# Side-chain swaps in a minibinder for ribosomal protein L21

The target is 50S ribosomal protein L21 from an unclassified Sphingomonas.

Target sequence: MKGVGPRLAERLNSVGVTSFAQIAALSPDEAAALDAKLGDFQGRLSRDRWIDQAGYLASGDIEGFEGTFGKL

Starting binder: PSEAERAIARLRELVDSLADYMFDIDPEEVKRLYARYVRTGELDPSLSPEQRALIKRKAERAEEILRDAEGKLSPEERERVRREYMRRLQ

Predicted starting complex, target first:
Amino acid sequence: MKGVGPRLAERLNSVGVTSFAQIAALSPDEAAALDAKLGDFQGRLSRDRWIDQAGYLASGDIEGFEGTFGKL
Amino acid sequence: PSEAERAIARLRELVDSLADYMFDIDPEEVKRLYARYVRTGELDPSLSPEQRALIKRKAERAEEILRDAEGKLSPEERERVRREYMRRLQ
Repeated sequence: MKGVGPRLAERLNSVGVTSFAQIAALSPDEAAALDAKLGDFQGRLSRDRWIDQAGYLASGDIEGFEGTFGKL
Repeated sequence: PSEAERAIARLRELVDSLADYMFDIDPEEVKRLYARYVRTGELDPSLSPEQRALIKRKAERAEEILRDAEGKLSPEERERVRREYMRRLQ
């Protein structure tokens, strides 16, 4: 995902998030619960539109992703 | 920076960003999987179709960077850029 470097990816793995499909499927309540676990990274889920990015990436829609978020 | 140095920097950044799109795989392993694809055209069978598409797209981006630079570089500079890219993949 755009805006997710190795340290943030490690934080996501440590709280049980290991795939884009998990992020794409989050309800609003689940997204808030995840965000609360992110420490220094709180707020990035909304700021960097993780659910939208993950939807494109989980489905393999690279064309849609690049049209919205820029080239990989 | 020279045109060659700009191209090298873009290629290094491209390689260094591979893990941004594979966060369920160790970053060093992502680099090895990408390097295998660049060298041989082969993708590890354990990768999902989505992960394969991402590796292929990153490799296409690297080739676009190389092509865009080639018209601006001497033959010696082109070889240096390709050598540095391949070195980053090791």

Every structure and change in binding described here is a computed prediction, not a measurement.

## 1. R57E

What happens when R57E reverses a charge in the binder's third helix?

Prediction: The swap is predicted to be damaging. Binder R57 lies against target I62, E66 and L72 and forms a salt bridge with E66, despite the target's positive K71 nearby. The variant cannot be placed reliably, perhaps because glutamate repels E66. The starting binder remains the template, meaning the best design so far, on which each variant is built.

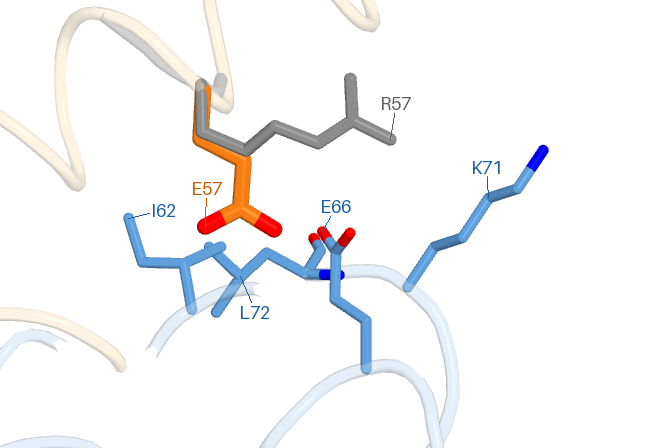
R57E overlaid on the template's pose, with the old side chain gray, the new one orange, and target I62, E66, K71 and L72 blue. In every panel, a dashed line is a polar contact in that particular model; the text follows the consensus of the predictions, so the two can differ.

## 2. F23A

How does F23A, in the loop after the binder's first helix, fare?

Prediction: The variant is predicted to bind worse and is set aside. Binder F23 nestles among target L12, T18, S19, F20 and I23. Alanine probably leaves this largely hydrophobic patch uncovered, and no convincing bound arrangement emerges.

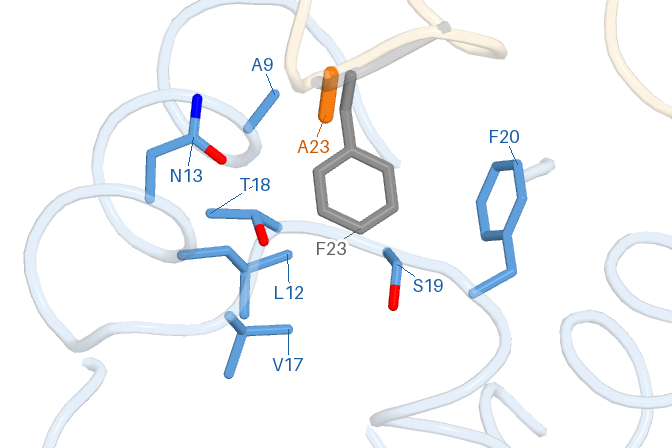
F23A overlaid on the template's pose, near target L12, T18, S19 and F20.

## 3. R57I

What does R57I do to the complex?

Prediction: It underperforms in silico, so arginine stays. Isoleucine could suit target I62 and L72 but cannot pair with E66. The binder's placement becomes uncertain, suggesting that hydrophobicity alone is insufficient here.

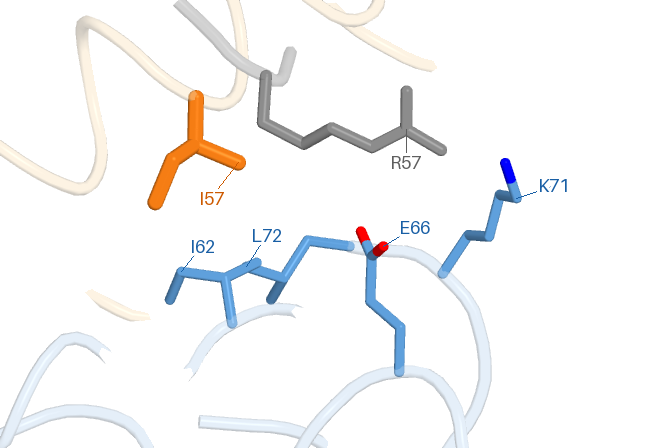
R57I beside target I62, E66, K71 and L72.

## 4. M22F

What follows when M22F adds a ring to the binder's loop?

Prediction: The swap is predicted to be advantageous and enters the template. Methionine has no consistent target contact, and phenylalanine only grazes target F20. The stiffer side chain might steady the loop, but the contacts explain little.

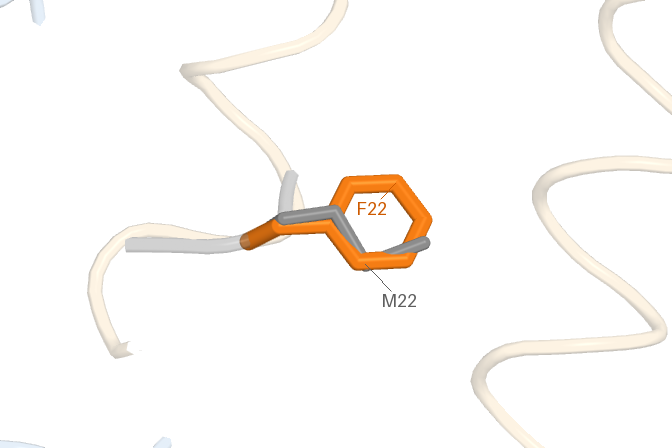
M22F, with no target residue close enough to draw.

## 5. A53G and L54I

How do A53G and L54I act together in the binder's third helix?

Prediction: This variant outperforms in silico and becomes the template. Binder position 53 skims target I62 before and after. Binder L54 rests against target I62 and L72, whereas isoleucine only brushes those and target F20 and L57. These light contacts do not explain the gain, and neither swap can be credited alone.

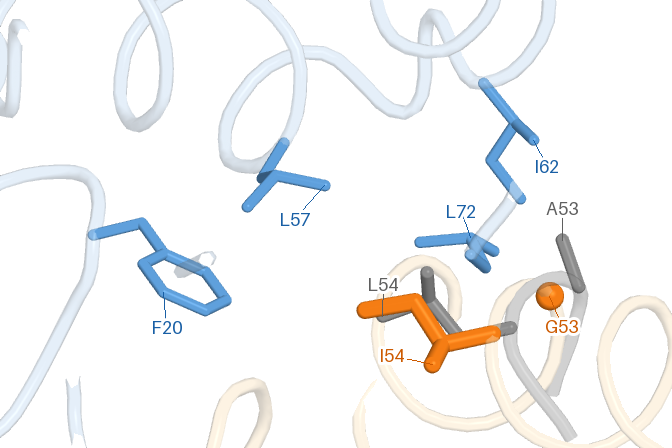
A53G and L54I near target F20, L57, I62 and L72.

## 6. G53L

What if G53L replaces that new glycine?

Prediction: Leucine is predicted to stabilize the complex and is kept. Where glycine hardly reaches target I62, leucine settles against target G60 and I62, and binder E50 now meets target F20. Added hydrophobic contact and leucine's greater helix preference may both contribute.

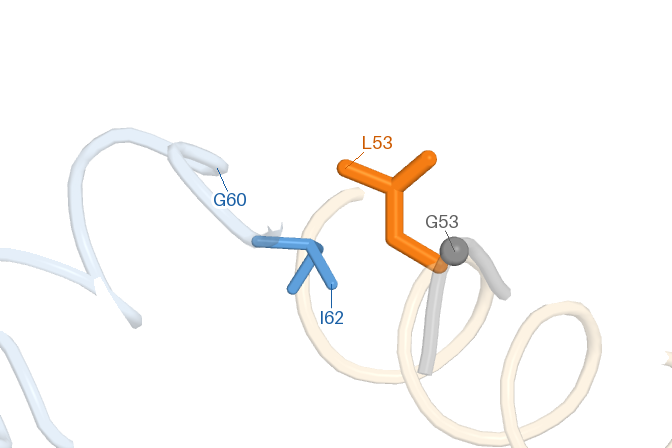
G53L beside target G60 and I62.

## 7. E50Y

How does E50Y, in the same binder helix, compare?

Prediction: The variant is much less likely to bind, by the model, and is dropped. Tyrosine retains glutamate's contact with target F20 and adds target L57, but binder I54 loses touch with F20. The bulky ring may disturb how the helix sits.

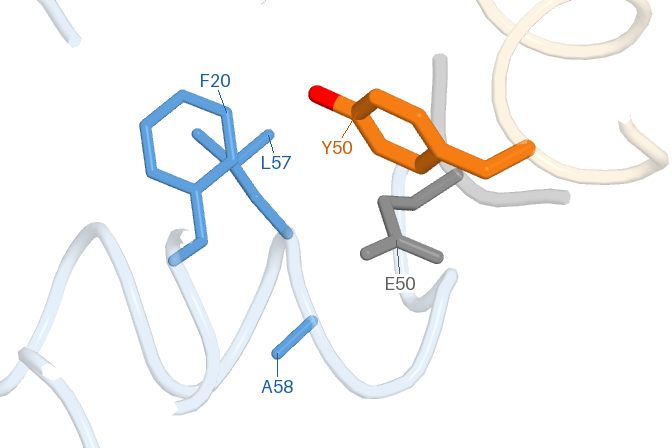
E50Y near target F20, L57 and A58.

## 8. D20L

What is the effect of D20L in the binder's first helix?

Prediction: It is predicted to bind worse, leaving the template unchanged. The main-chain hydrogen bond to target M1 survives, and leucine reaches target V4. However, binder E50 shifts from target F20 to A58, while binder L53 and I54 lose target I62 and F20, respectively. Those distant losses may outweigh the local gain.

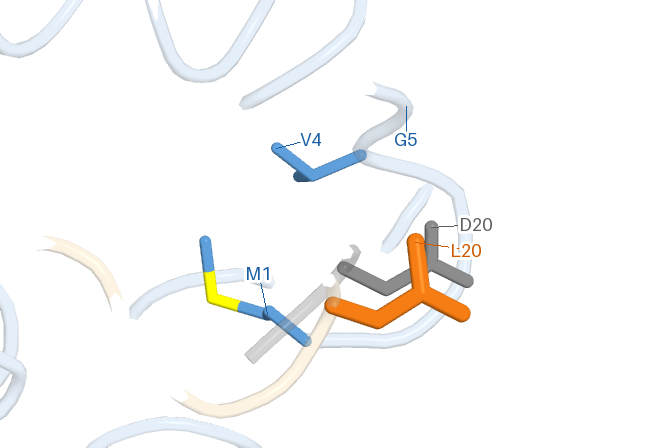
D20L beside target M1, V4 and G5.

## 9. Y21I and E50L

What comes of pairing Y21I in the binder's first helix with E50L in its third?

Prediction: The pair is predicted to be severely damaging and is discarded. Binder Y21 sits among target M1, L57, F65 and L72, while binder E50 touches target F20. The variant has no dependable bound position. Removing the ring from its hydrophobic site is a plausible cause, though E50L may contribute.

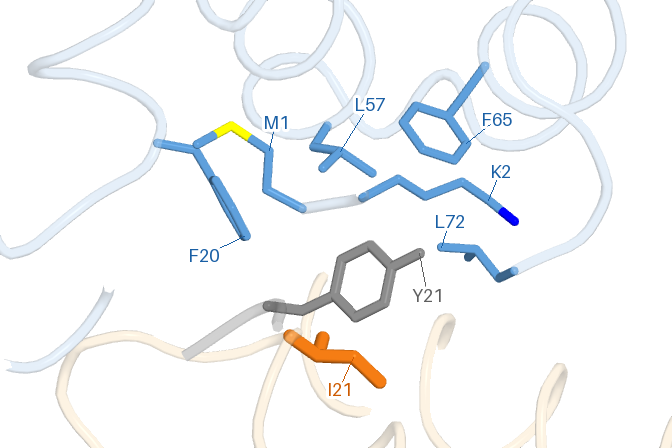
Y21I among target M1, L57, F65 and L72.

## 10. R57Y and R61Y

How does the binder fare with R57Y and R61Y in its third helix?

Prediction: It underperforms greatly in silico, so both arginines remain. Binder Y57 keeps arginine's neighbours and hydrogen-bonds to target E66 and K71, but the salt bridge is gone. Binder Y61 still touches target K71 but lacks arginine's hydrogen bond to the target's L72 backbone. Some contacts with target M1 and F20 also disappear. Neutral rings remove repulsion near K71, yet apparently sacrifice more than they gain.

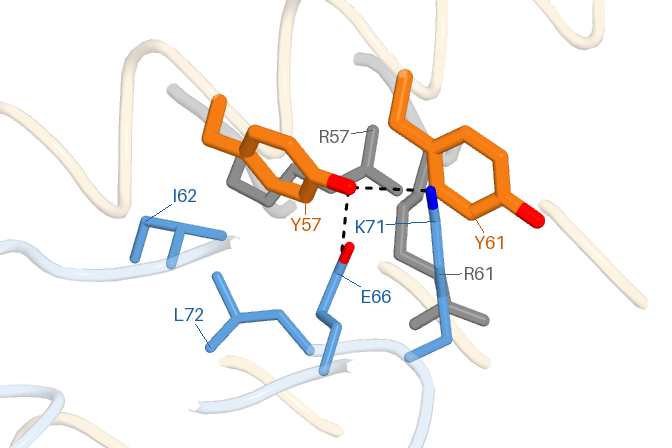
R57Y and R61Y with target I62, E66, K71 and L72.

## 11. I25E

What happens when I25E adds a charge to the binder's loop?

Prediction: The swap is predicted to destabilize the complex and is not kept. Neither side chain contacts the target consistently, but binder F23 loses its contact with target M1 and its backbone hydrogen bond to target N13. Binder I25 may therefore help shape the loop.

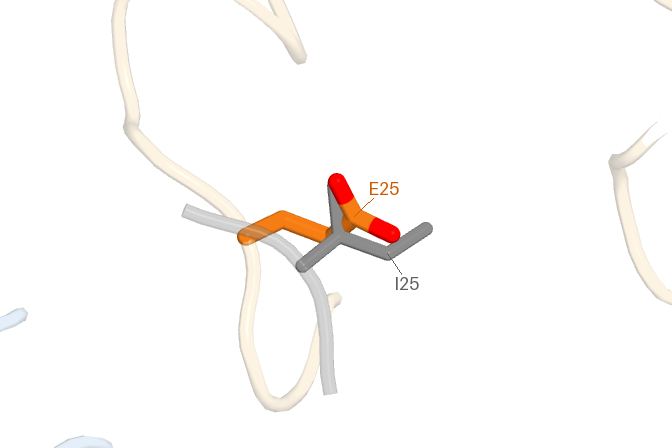
I25E, with no target residue within drawing range.

## 12. R57M

How does R57M, which offers a long, neutral side chain, compare?

Prediction: The variant is predicted to bind far worse and is rejected. Methionine keeps only target I62, giving up L72 and the E66 salt bridge. Binder E50 and I54 also leave target F20, with E50 moving to target A58. This suggests that the position needs a charged tip as well as reach.

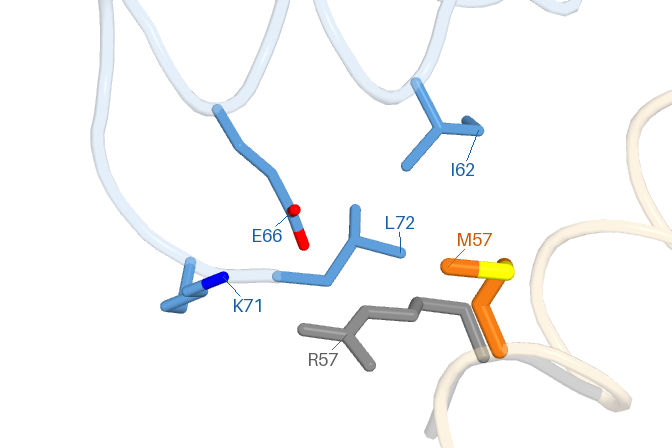
R57M near target I62, E66, K71 and L72.

## 13. Y21I and F23A

What results from combining Y21I and F23A in the binder?

Prediction: The design is far less likely to bind, by the model, and the template stands. The binder's Y21 ring occupies the site around target L57 and F65, while its F23 ring covers the patch around target L12 and F20. Without them no trustworthy complex emerges, probably because too much hydrophobic contact is lost.

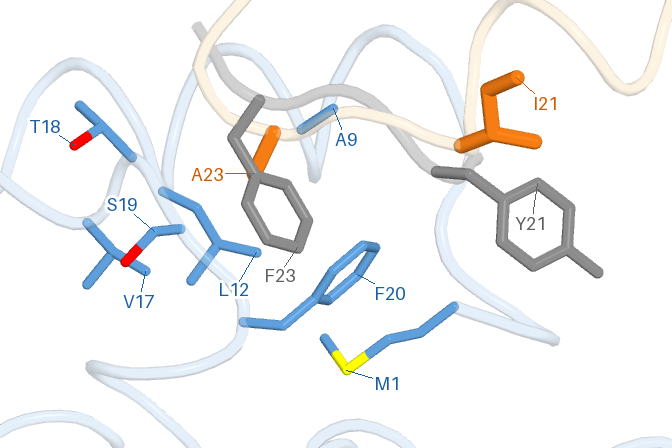
Y21I and F23A overlaid on the template's pose, near target M1, L12, T18 and F20.

## 14. K58R

What does K58R change in the binder's third helix?

Prediction: The swap is predicted to be damaging, so lysine stays. Both side chains lean on target L72 and hydrogen-bond to its backbone, leaving the difference unexplained.

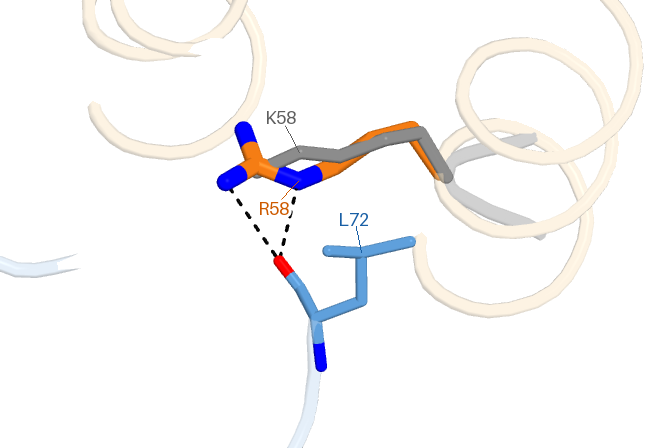
K58R beside target L72.

## 15. D20S and F23I

How do D20S in the binder's first helix and F23I in its loop fare together?

Prediction: The variant is predicted to bind better, and both swaps join the template. Serine retains the main-chain bond to target M1 and adds a hydrogen bond to the target's V4 backbone. Isoleucine gives up target M1, L12 and I23 but keeps A9, T18, S19, F20 and the backbone bond to N13.

Elsewhere, binder P27 reaches target P6, binder E50 moves from target F20 to S59 and G60, and binder L53 and I54 lose target I62 and F20, respectively. The new bond and altered seating may explain the gain, but neither swap is isolated.

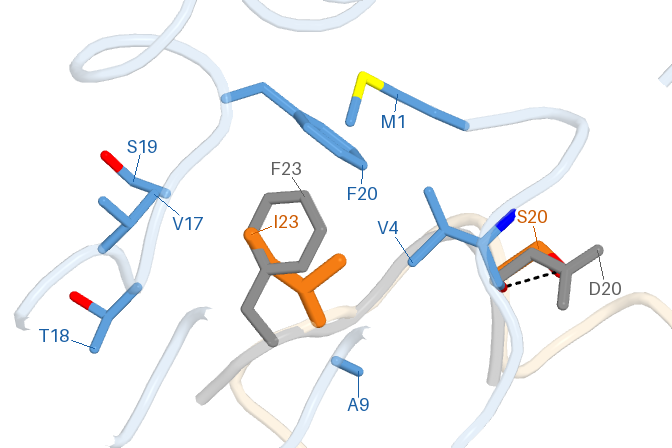
D20S and F23I with target M1, V4, A9, T18, S19 and F20.

## 16. Y21I

What does Y21I do on its own?

Prediction: It is predicted to destabilize the complex sharply, so tyrosine remains. The ring's contacts with target M1, L57, F65 and L72 give way to a main-chain hydrogen bond with M1. Binder F22 gains target F20 and binder I54 gains target L72, but these apparently cannot replace the ring.

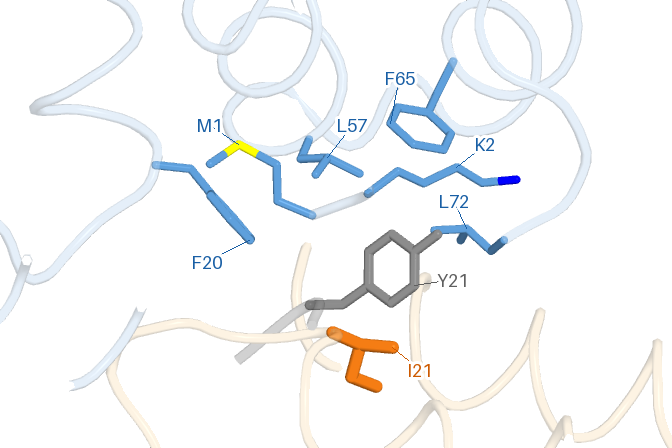
Y21I near target M1, F20, L57, F65 and L72.

## 17. Y21F and I23F

What if Y21F removes the binder's hydroxyl at position 21 while I23F restores its earlier loop ring?

Prediction: The pair underperforms in silico and is not adopted. Binder F21 adds target K2 and F20, binder F23 adds target M1, L12, V17 and I23, and binder I54 regains target F20. Meanwhile, binder P27 leaves target P6, and binder E50 leaves target S59 and G60. Those losses or the missing hydroxyl may outweigh the broader contact.

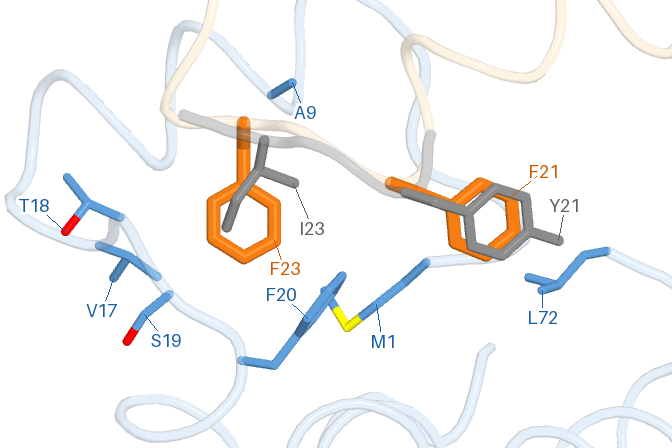
Y21F and I23F with target M1, A9, V17, F20 and L72.

## 18. I23V and R57K

How does the binder respond to the conservative swaps I23V and R57K?

Prediction: Together they are predicted to be highly damaging, and neither is kept. Valine holds target T18, F20 and the N13 bond but loses A9 and S19. Lysine touches target I62 and L72 without bridging to E66. Binder E50 and L53 gain target A58 and I62, respectively, which seemingly cannot offset the shorter reach of one or both new side chains.

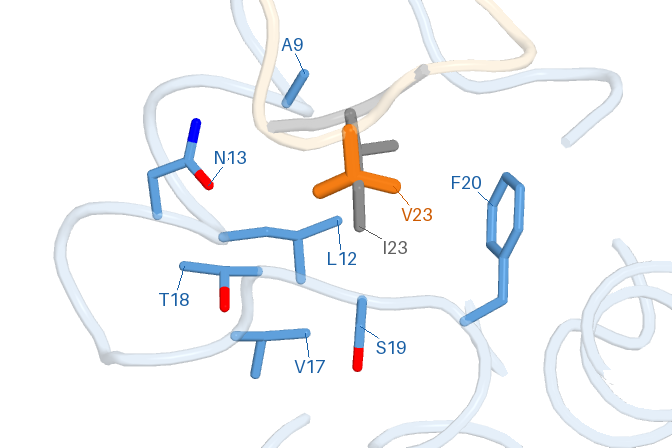
I23V near target A9, N13, T18, S19 and F20.

## What the target wants from a binder

The best design is variant 15, which carries D20S, M22F, F23I, A53L and L54I and is predicted to bind far better than the start.

Final binder: PSEAERAIARLRELVDSLASYFIDIDPEEVKRLYARYVRTGELDPSLSPEQRLIIKRKAERAEEILRDAEGKLSPEERERVRREYMRRLQ

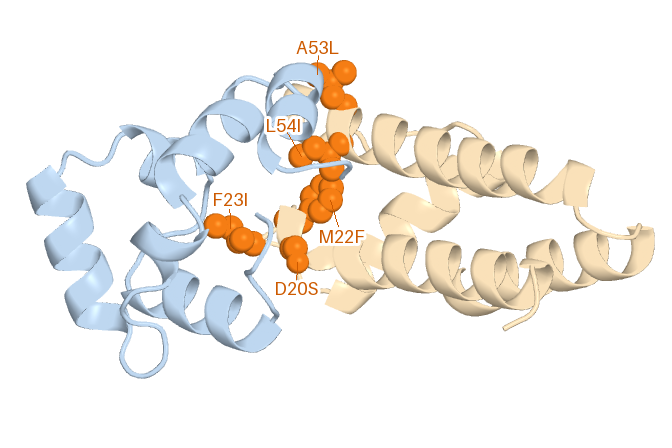
The final complex, with the target pale blue, the binder pale orange and side chains that differ from the start as orange spheres.

The predictions favor an interface carried by binder positions 21, 23 and 57. Tyrosine suits position 21, against target M1, L57, F65 and L72. Position 23 calls for a substantial hydrophobic side chain beside target T18, S19 and F20, with isoleucine doing best when paired with serine at binder position 20. At position 57, only arginine among the residues tried forms the salt bridge to target E66.

In supporting roles, the predictions favor binder F22, I25, L53 and K58, although F22 and I25 make little or no direct contact. They disfavor removing the ring at binder position 21, shrinking 23 to alanine, replacing R57, or introducing leucine at 20, glutamate at 25 or tyrosine at 50. Extra contact at one position is a poor guide to predicted binding unless the rest of the interface is weighed with it.